Q: A proline near the end of the target's chain meets both CDR1 and CDR3 of the starting nanobody. The target is a ketosteroid isomerase-related protein from Bacteroidota.

Target sequence: MSTPSQLLQDYLRFVSEGKAQQAFELFAEDGAIELPYLNSIGAPHRWAGKETLQAFFKGFPASFPNFHFKDIVIHIETDTQAFGEYHAEATRNGQPYQQHYMGRLVAENGKIKLLREALDMSQVINTAPKAK

Starting nanobody: QVQLVESGGGLVQAGGSLRLSCAASGFTKPIFQMAWYRQAPGKEREWVAAIIVKIGHTRYADSVKGRFTISRDNAKNTVYLQMNSLKPEDTAVYYCNVATFLIGGGFPEYWGQGTQVTVSA

Predicted structure:
Amino acid sequence: MSTPSQLLQDYLRFVSEGKAQQAFELFAEDGAIELPYLNSIGAPHRWAGKETLQAFFKGFPASFPNFHFKDIVIHIETDTQAFGEYHAEATRNGQPYQQHYMGRLVAENGKIKLLREALDMSQVINTAPKAK
Amino acid sequence: QVQLVESGGGLVQAGGSLRLSCAASGFTKPIFQMAWYRQAPGKEREWVAAIIVKIGHTRYADSVKGRFTISRDNAKNTVYLQMNSLKPEDTAVYYCNVATFLIGGGFPEYWGQGTQVTVSA
Repeated sequence: MSTPSQLLQDYLRFVSEGKAQQAFELFAEDGAIELPYLNSIGAPHRWAGKETLQAFFKGFPASFPNFHFKDIVIHIETDTQAFGEYHAEATRNGQPYQQHYMGRLVAENGKIKLLREALDMSQVINTAPKAK
Repeated sequence: QVQLVESGGGLVQAGGSLRLSCAASGFTKPIFQMAWYRQAPGKEREWVAAIIVKIGHTRYADSVKGRFTISRDNAKNTVYLQMNSLKPEDTAVYYCNVATFLIGGGFPEYWGQGTQVTVSA
């Protein structure tokens, strides 16, 4: 049975490899992704359940070409949770996207029950549509 | 369905002012950003100004900073562009643009039909 840190590492790897279906399959039936600070700028910030998560992962590669995680450090692990810091790079709306995450993963029965991430809102705003 | 209606364009002498409006309706998804673009004859369309709707954060192209102000009416999903100290080089068709948010992180854009601004010397 995968540990919380193994689940986080597998998630980050599958997303970086463009393996959207494999990333999706790490989640429990009622699992969720939360990005709470997206709410501050009026964006959706929670994706819960099979259908919503599948749509999220299906749409992600087109929105973030060449997206990959790097500089991954897991700082804390308990029997049920992992906490890490990691960076990401991508192209977004034709612009460089560089992101810094803090992520908390809650595992249940070897699946992701919750992945909650804090991220830099300035990077989201700065890559909103504009012509250069 | 989705509708962006610009108004307020016209002919004005250099140094004058105009106020453009764009009323947005029919959106089923939250509006993330409203923006103005412009296109002069024979040139590519260029970004002018944008506002992040929820927080009121504004951004401007260098060519208009200090002269143009973008603002919004929270009650009506309407965005304005106050254009002061107009120059002949501001002559263009001005387009309203709305960006929403996709579940996977994209920003689909919607465009108005445009309104002509002409600044005479």

How should I read the results?

A: All structures and binding effects here are computed predictions, and none is measured. Numbering is sequential along each chain. Swaps are always in the nanobody, and each round is compared with the best design so far, the reference.

Q: Round 1 is H57→Y + F107→N. H57 in CDR2 grazes target I125, and F107 in CDR3 rests on target R92, A128 and P129. What happens?

A: Predicted affinity rises, and this becomes the reference. Y57 packs against I125, while N107 keeps P129 and hydrogen-bonds to target R92 and N93. An amide plausibly suits those polar neighbors, though either swap could supply the gain.

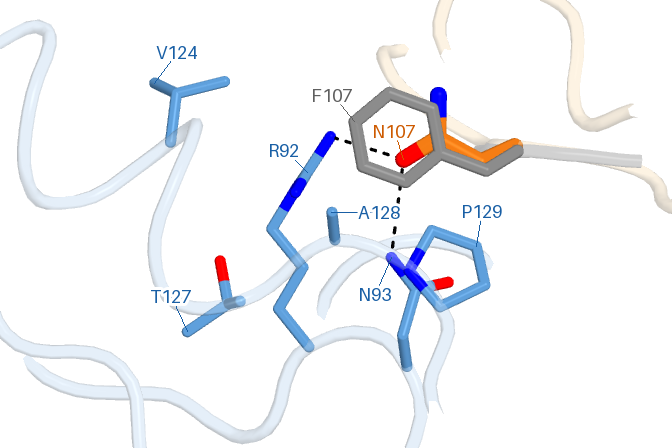
F107→N near target R92, N93 and P129, with the old side chain gray, the new one orange and target residues blue. Dashes in these pictures mark polar contacts in a single prediction; only those that persist from model to model count as bonds in the text.

Q: Round 2 tries I52→S + G104→E. I52 in CDR2 lies against target I125; the backbone of G104 in CDR3 hydrogen-bonds to target S63.

A: The pair is computed to be strongly unfavorable. No reliable pose emerges, so lost hydrophobic contact or a charge near the target's aromatic rings are only guesses.

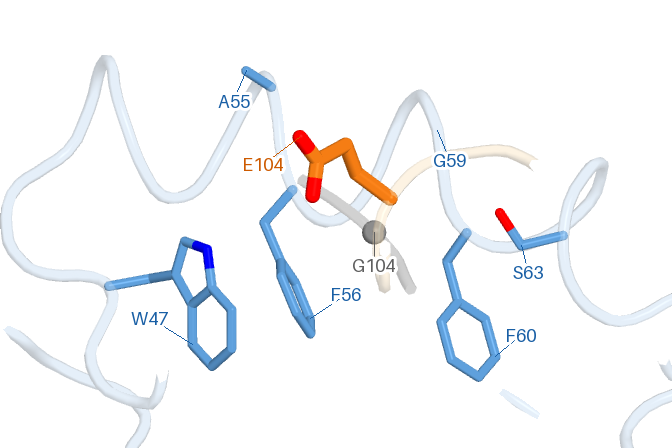
G104→E beside target F56, G59, F60 and S63.

Q: What about F101→L + I103→F in CDR3? F101 covers target A43 and P44, and I103 contacts target W47, T52, A55 and F56.

A: Predicted affinity falls sharply. L101 only brushes P44, and F103 moves to target L38, F64 and V124. G104 loses its bond to S63, suggesting that the loop rearranges at a cost.

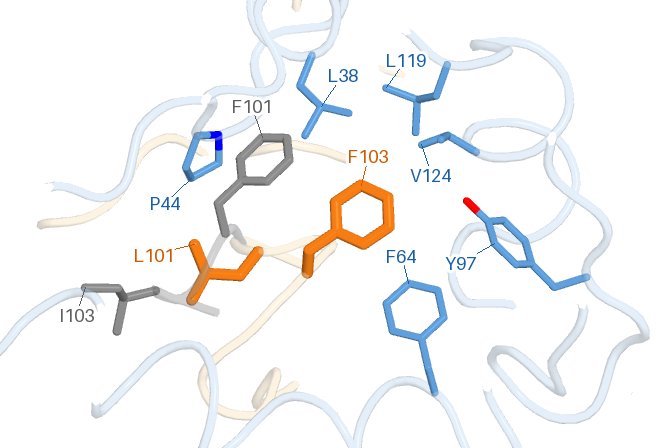
I103→F + F101→L near target L38, P44, F64 and V124, with the old binder laid onto the new pose.

Q: Next is Q33→W + Y57→F. Q33 in CDR1 hydrogen-bonds to the backbone of target P129, and Y57 sits on target I125.

A: This design is predicted to bind far more weakly, and its placement is uncertain. Tryptophan may be too bulky to replace glutamine's bond, but the lost tyrosine hydroxyl could also matter.

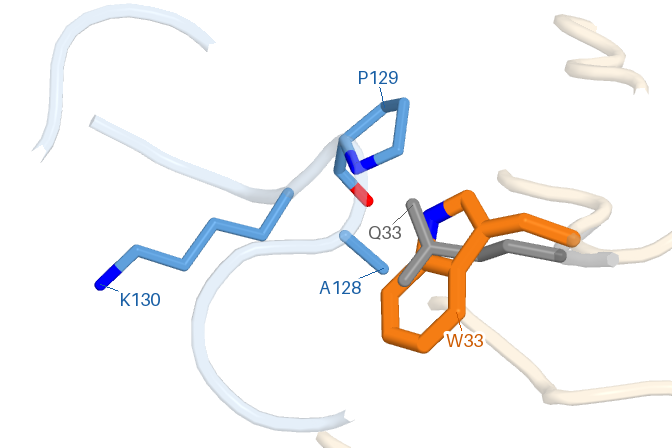
Q33→W beside target A128, P129 and K130.

Q: Round 5 pairs F101→Y + N107→V. F101 lies on target A43 and P44; N107 bonds to target R92 and N93.

A: Predicted affinity falls steeply, with no trustworthy pose. Valine's side chain cannot make those hydrogen bonds, which is one possible cause.

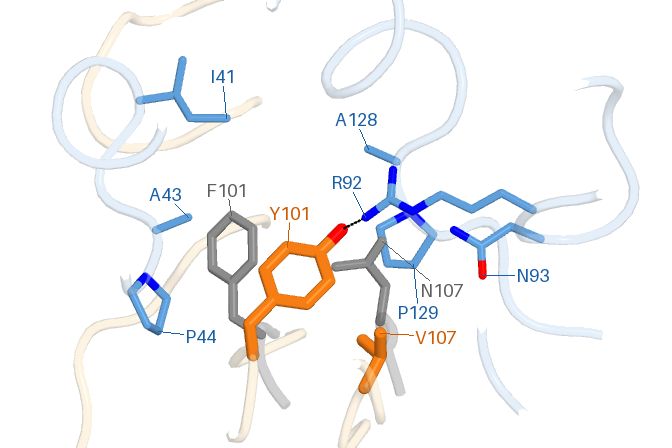
F101→Y + N107→V with target A43, P44, R92 and N93.

Q: And I103→V + G106→P? I103 occupies the patch around target W47 and F56, and the backbone of CDR3's G106 bonds to target S63.

A: Together they are computed to be unfavorable. V103 keeps W47 and F56 but loses T52 and A55, and P106 hardly reaches the target. Proline has no backbone NH and restricts the turn, which may hurt even though G105 picks up a bond to S63.

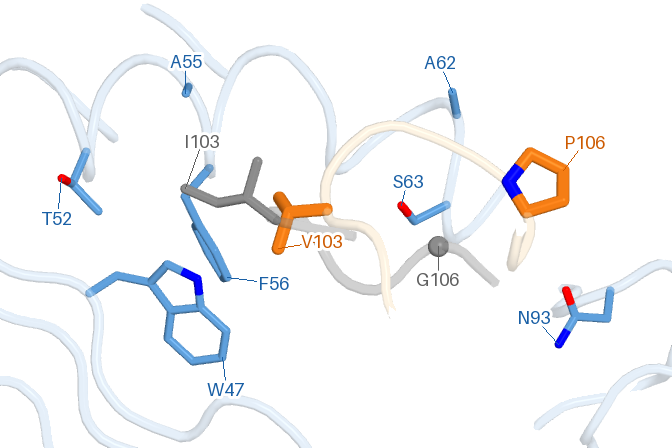
I103→V + G106→P with target W47, F56, S63 and N93.

Q: Round 7 makes I103→T + G104→S, changing the residue on target W47 and F56 and the glycine bonded to target S63.

A: Predicted affinity falls. The pose shifts: T103 hydrogen-bonds to target N93, and S104 skims target A62. A polar loop tip seems a poor match for the aromatic patch.

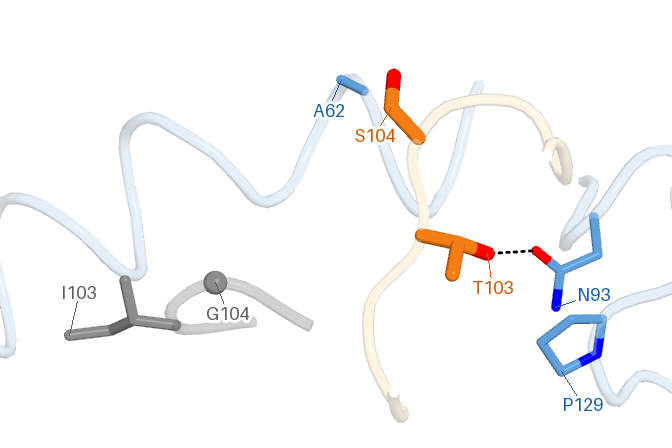
I103→T + G104→S near target A62 and N93, with the old binder laid onto the new pose.

Q: How does I103→P + N107→F fare? I103 spans target W47, T52, A55 and F56; N107 bonds to target R92 and N93.

A: It is predicted to bind much more weakly. P103 keeps only A55 and F56, F107 regains its original packing without asparagine's bonds, and G104 lets go of S63. Both swaps may contribute.

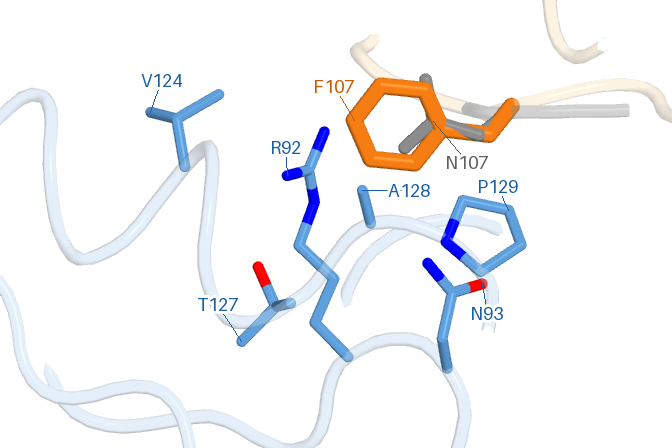
N107→F among target R92, N93, A128 and P129.

Q: Round 9 is G105→M + N107→W. G105 lightly touches target S63, F64 and R92, next to N107's partners, target R92 and N93.

A: The combination is computed to be very unfavorable. M105 makes a backbone bond to S63, and W107 spreads over target R92, V124, A128 and P129. That packing apparently cannot offset the lost asparagine bonds and I103's loss of T52 and A55.

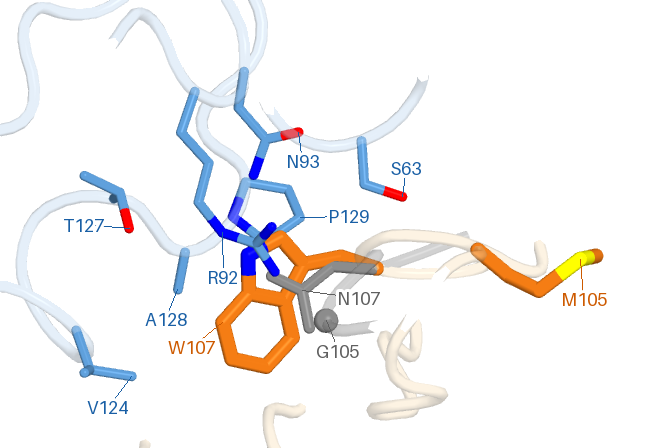
N107→W + G105→M near target S63, R92, V124 and P129.

Q: Then comes K54→Y + F101→L. K54 in CDR2 leans on target I41 and G42, and F101 on target A43 and P44.

A: There is a large fall in predicted affinity, and no dependable pose to explain it. Both designs with L101 fare badly, hinting that leucine covers this surface poorly.

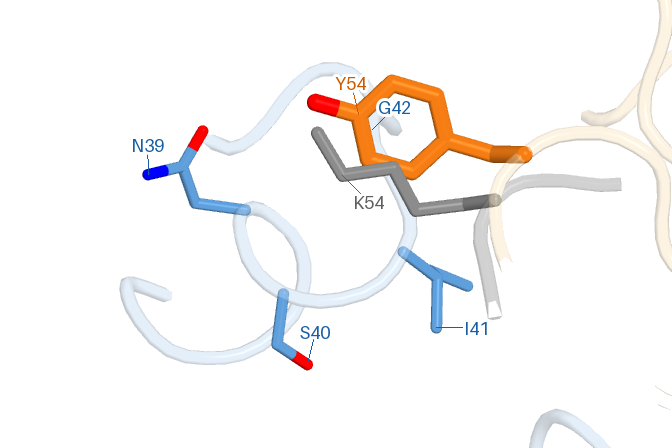
K54→Y beside target N39, S40, I41 and G42.

Q: Round 11 tests G104→A + N107→L, where the glycine bonds to target S63 and the asparagine to target R92 and N93.

A: Predicted affinity falls a long way. A104 packs on target F56, G59 and F60 without the S63 bond, and L107 keeps only P129. Lost hydrogen bonds are a likely cost, but this round cannot separate the swaps.

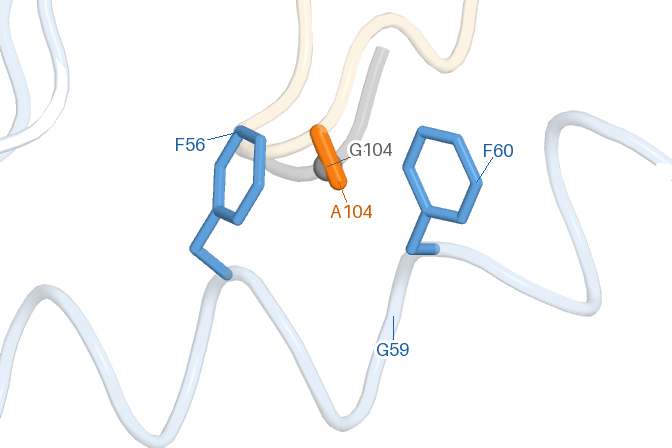
G104→A with target F56, G59 and F60.

Q: What of K54→A + F101→W? K54 touches target I41 and G42, while F101 touches target A43 and P44.

A: The design is predicted to bind more tightly and becomes the reference. A54 retains I41, W101 covers I41 as well as A43 and P44, and framework Y37 bonds to the backbone of target A131. The broader ring probably suits this nonpolar stretch, although removing the lysine may also help.

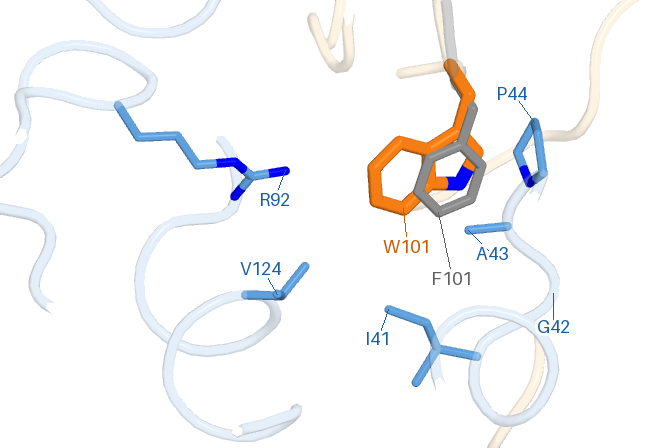
F101→W with target I41, G42, A43 and P44.

Q: Round 13 is Y57→F + A99→F. Y57 contacts target I125, and A99 in CDR3 sits against target P129.

A: These swaps are computed to be highly unfavorable, and the pose is unresolved. A ring at 99 may crowd P129, though F57 also appears in round 4 and could share the blame.

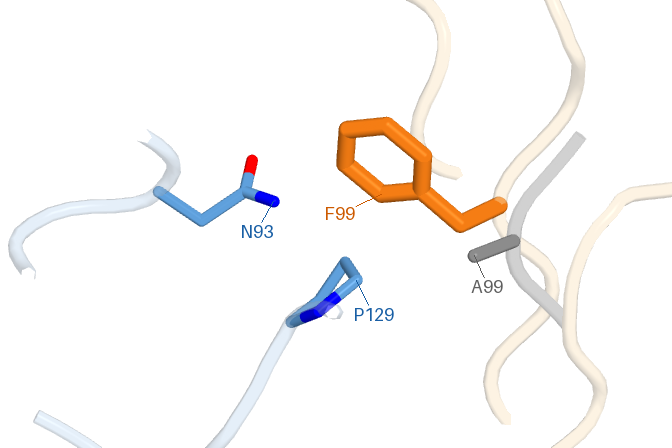
A99→F near target N93 and P129.

Q: And G104→I + G105→I? G104 holds its backbone bond to target S63; G105 just brushes target S63, F64 and R92.

A: Predicted affinity falls heavily. I104 packs on target F56, F60, S63 and F64, and I105 on target L38, F64 and R92, but G104's and G106's bonds to S63 are gone. Adjacent β-branched residues may strain the turn.

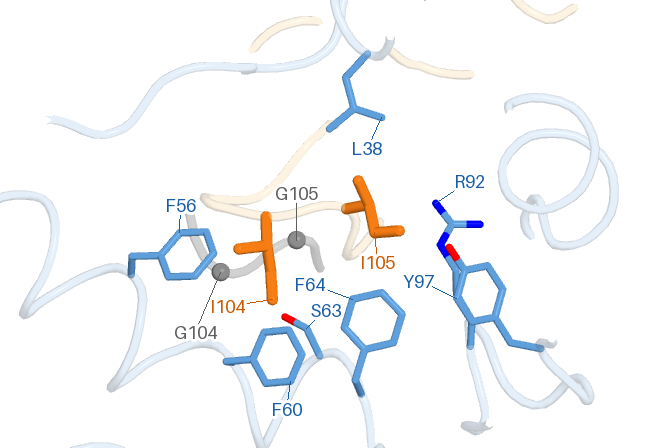
G104→I + G105→I among target L38, F56, F60, F64 and R92.

Q: Round 15 brings N107→T + E109→K. N107 bonds to target R92 and N93, and both residues touch target P129.

A: The nanobody is predicted to bind far more weakly. Both still touch P129, but T107 bonds only to N93, and nanobody R59 comes close to target K130. Losing the R92 bond and adding positive charge near a lysine-bearing tail are both plausible costs.

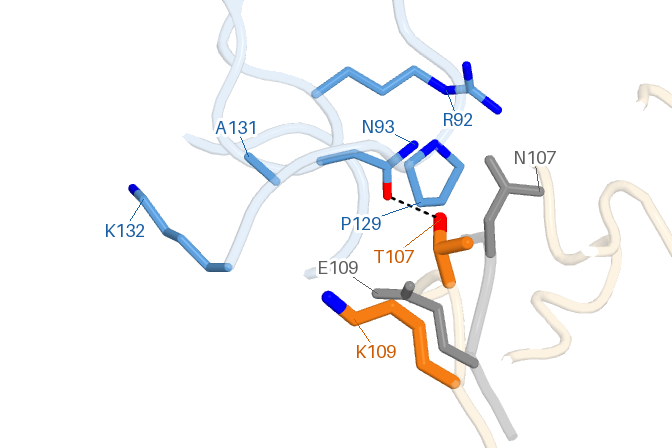
N107→T + E109→K with target R92, N93, P129 and K132.

Q: How about I52→V + I103→Y? I52 rests on target I125, and I103 on target W47, T52, A55 and F56.

A: The result is computed to be unfavorable. V52 scarcely reaches I125, and Y103 keeps only A55. One side chain seems too short and the other the wrong shape.

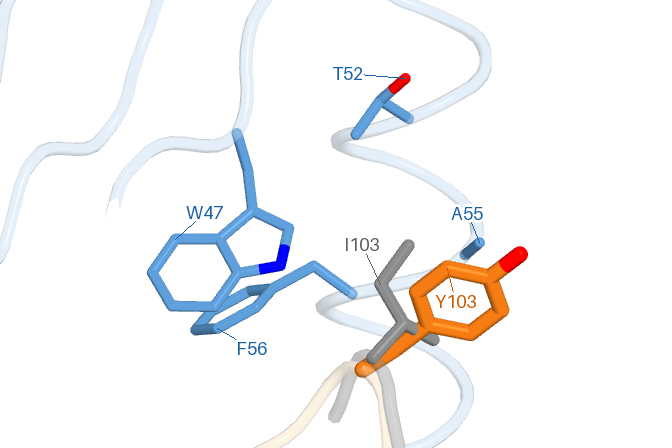
I103→Y with target W47, T52, A55 and F56.

Q: Round 17 is G104→A + G105→L. G104 bonds to target S63, and G105 grazes target S63, F64 and R92.

A: Predicted affinity rises, giving a new reference. A104 packs on target F56 and G59 and keeps the S63 bond. L105 nestles among target L38, P44, W47 and F64, while I103 gives up A55 and F56 but gains a backbone bond to target W47. The pair seems to fill hydrophobic space while preserving the turn. Since A104 is tolerated here, N107→L becomes the likelier cost in round 11.

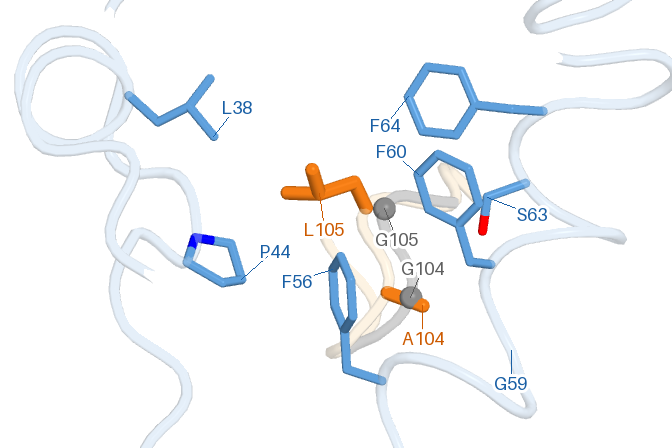
G105→L + G104→A among target L38, P44, F56, G59, S63 and F64.

Q: Round 18 tries Q33→K + A54→F. Q33 bonds to the backbone of target P129, and A54 touches target I41.

A: Predicted affinity falls drastically, with no credible pose. Lysine near target K130 could be repelled, or a ring at 54 could be crowded.

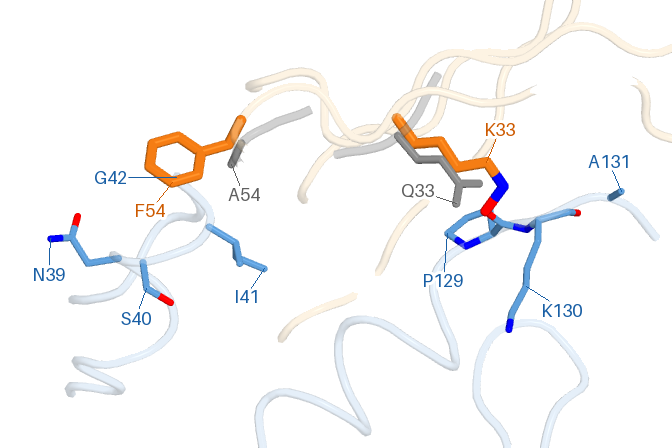
A54→F + Q33→K near target I41, G42, P129 and K130.

Q: Which design comes out best overall?

A: The round 17 design, carrying K54→A + H57→Y + F101→W + G104→A + G105→L + F107→N. It is predicted to bind far more tightly than the start, with a confidently modelled interface.

Final nanobody: QVQLVESGGGLVQAGGSLRLSCAASGFTKPIFQMAWYRQAPGKEREWVAAIIVAIGYTRYADSVKGRFTISRDNAKNTVYLQMNSLKPEDTAVYYCNVATWLIALGNPEYWGQGTQVTVSA

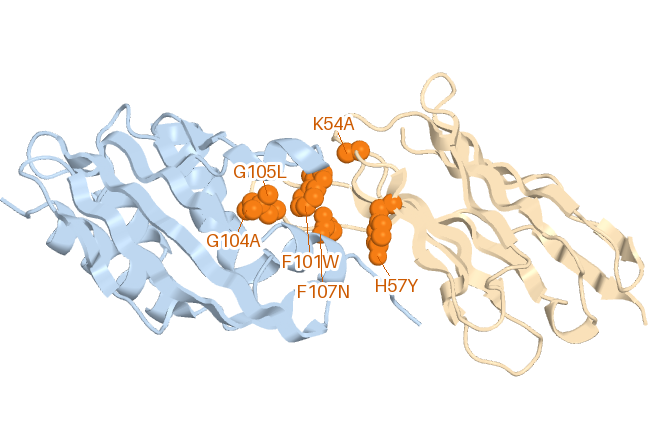
The whole final complex, target pale blue and binder pale orange, with side chains that differ from the start as orange spheres.

Q: What does this target want from a binder?

A: The predictions favor a CDR3 that adds hydrophobic packing while keeping its hydrogen bonds. That means a broad ring at 101 over target I41, A43 and P44, isoleucine at 103 against target W47, alanine at 104 by target F56, and leucine at 105 reaching target L38 and F64. G106 keeps a backbone bond to target S63, and N107 pairs with target R92 and N93. Around target P129, they favor Q33, a small A99 and E109. In CDR2, they favor I52 and Y57 on target I125, with A54 and I55 on target I41.

They disfavor replacing I103, N107 or Q33, shortening I52, placing rings at 54 or 99, stiffening the turn with proline or paired isoleucines, and adding positive charge near the target's tail. Because every swap is tested with a partner, these preferences for single positions remain inferences.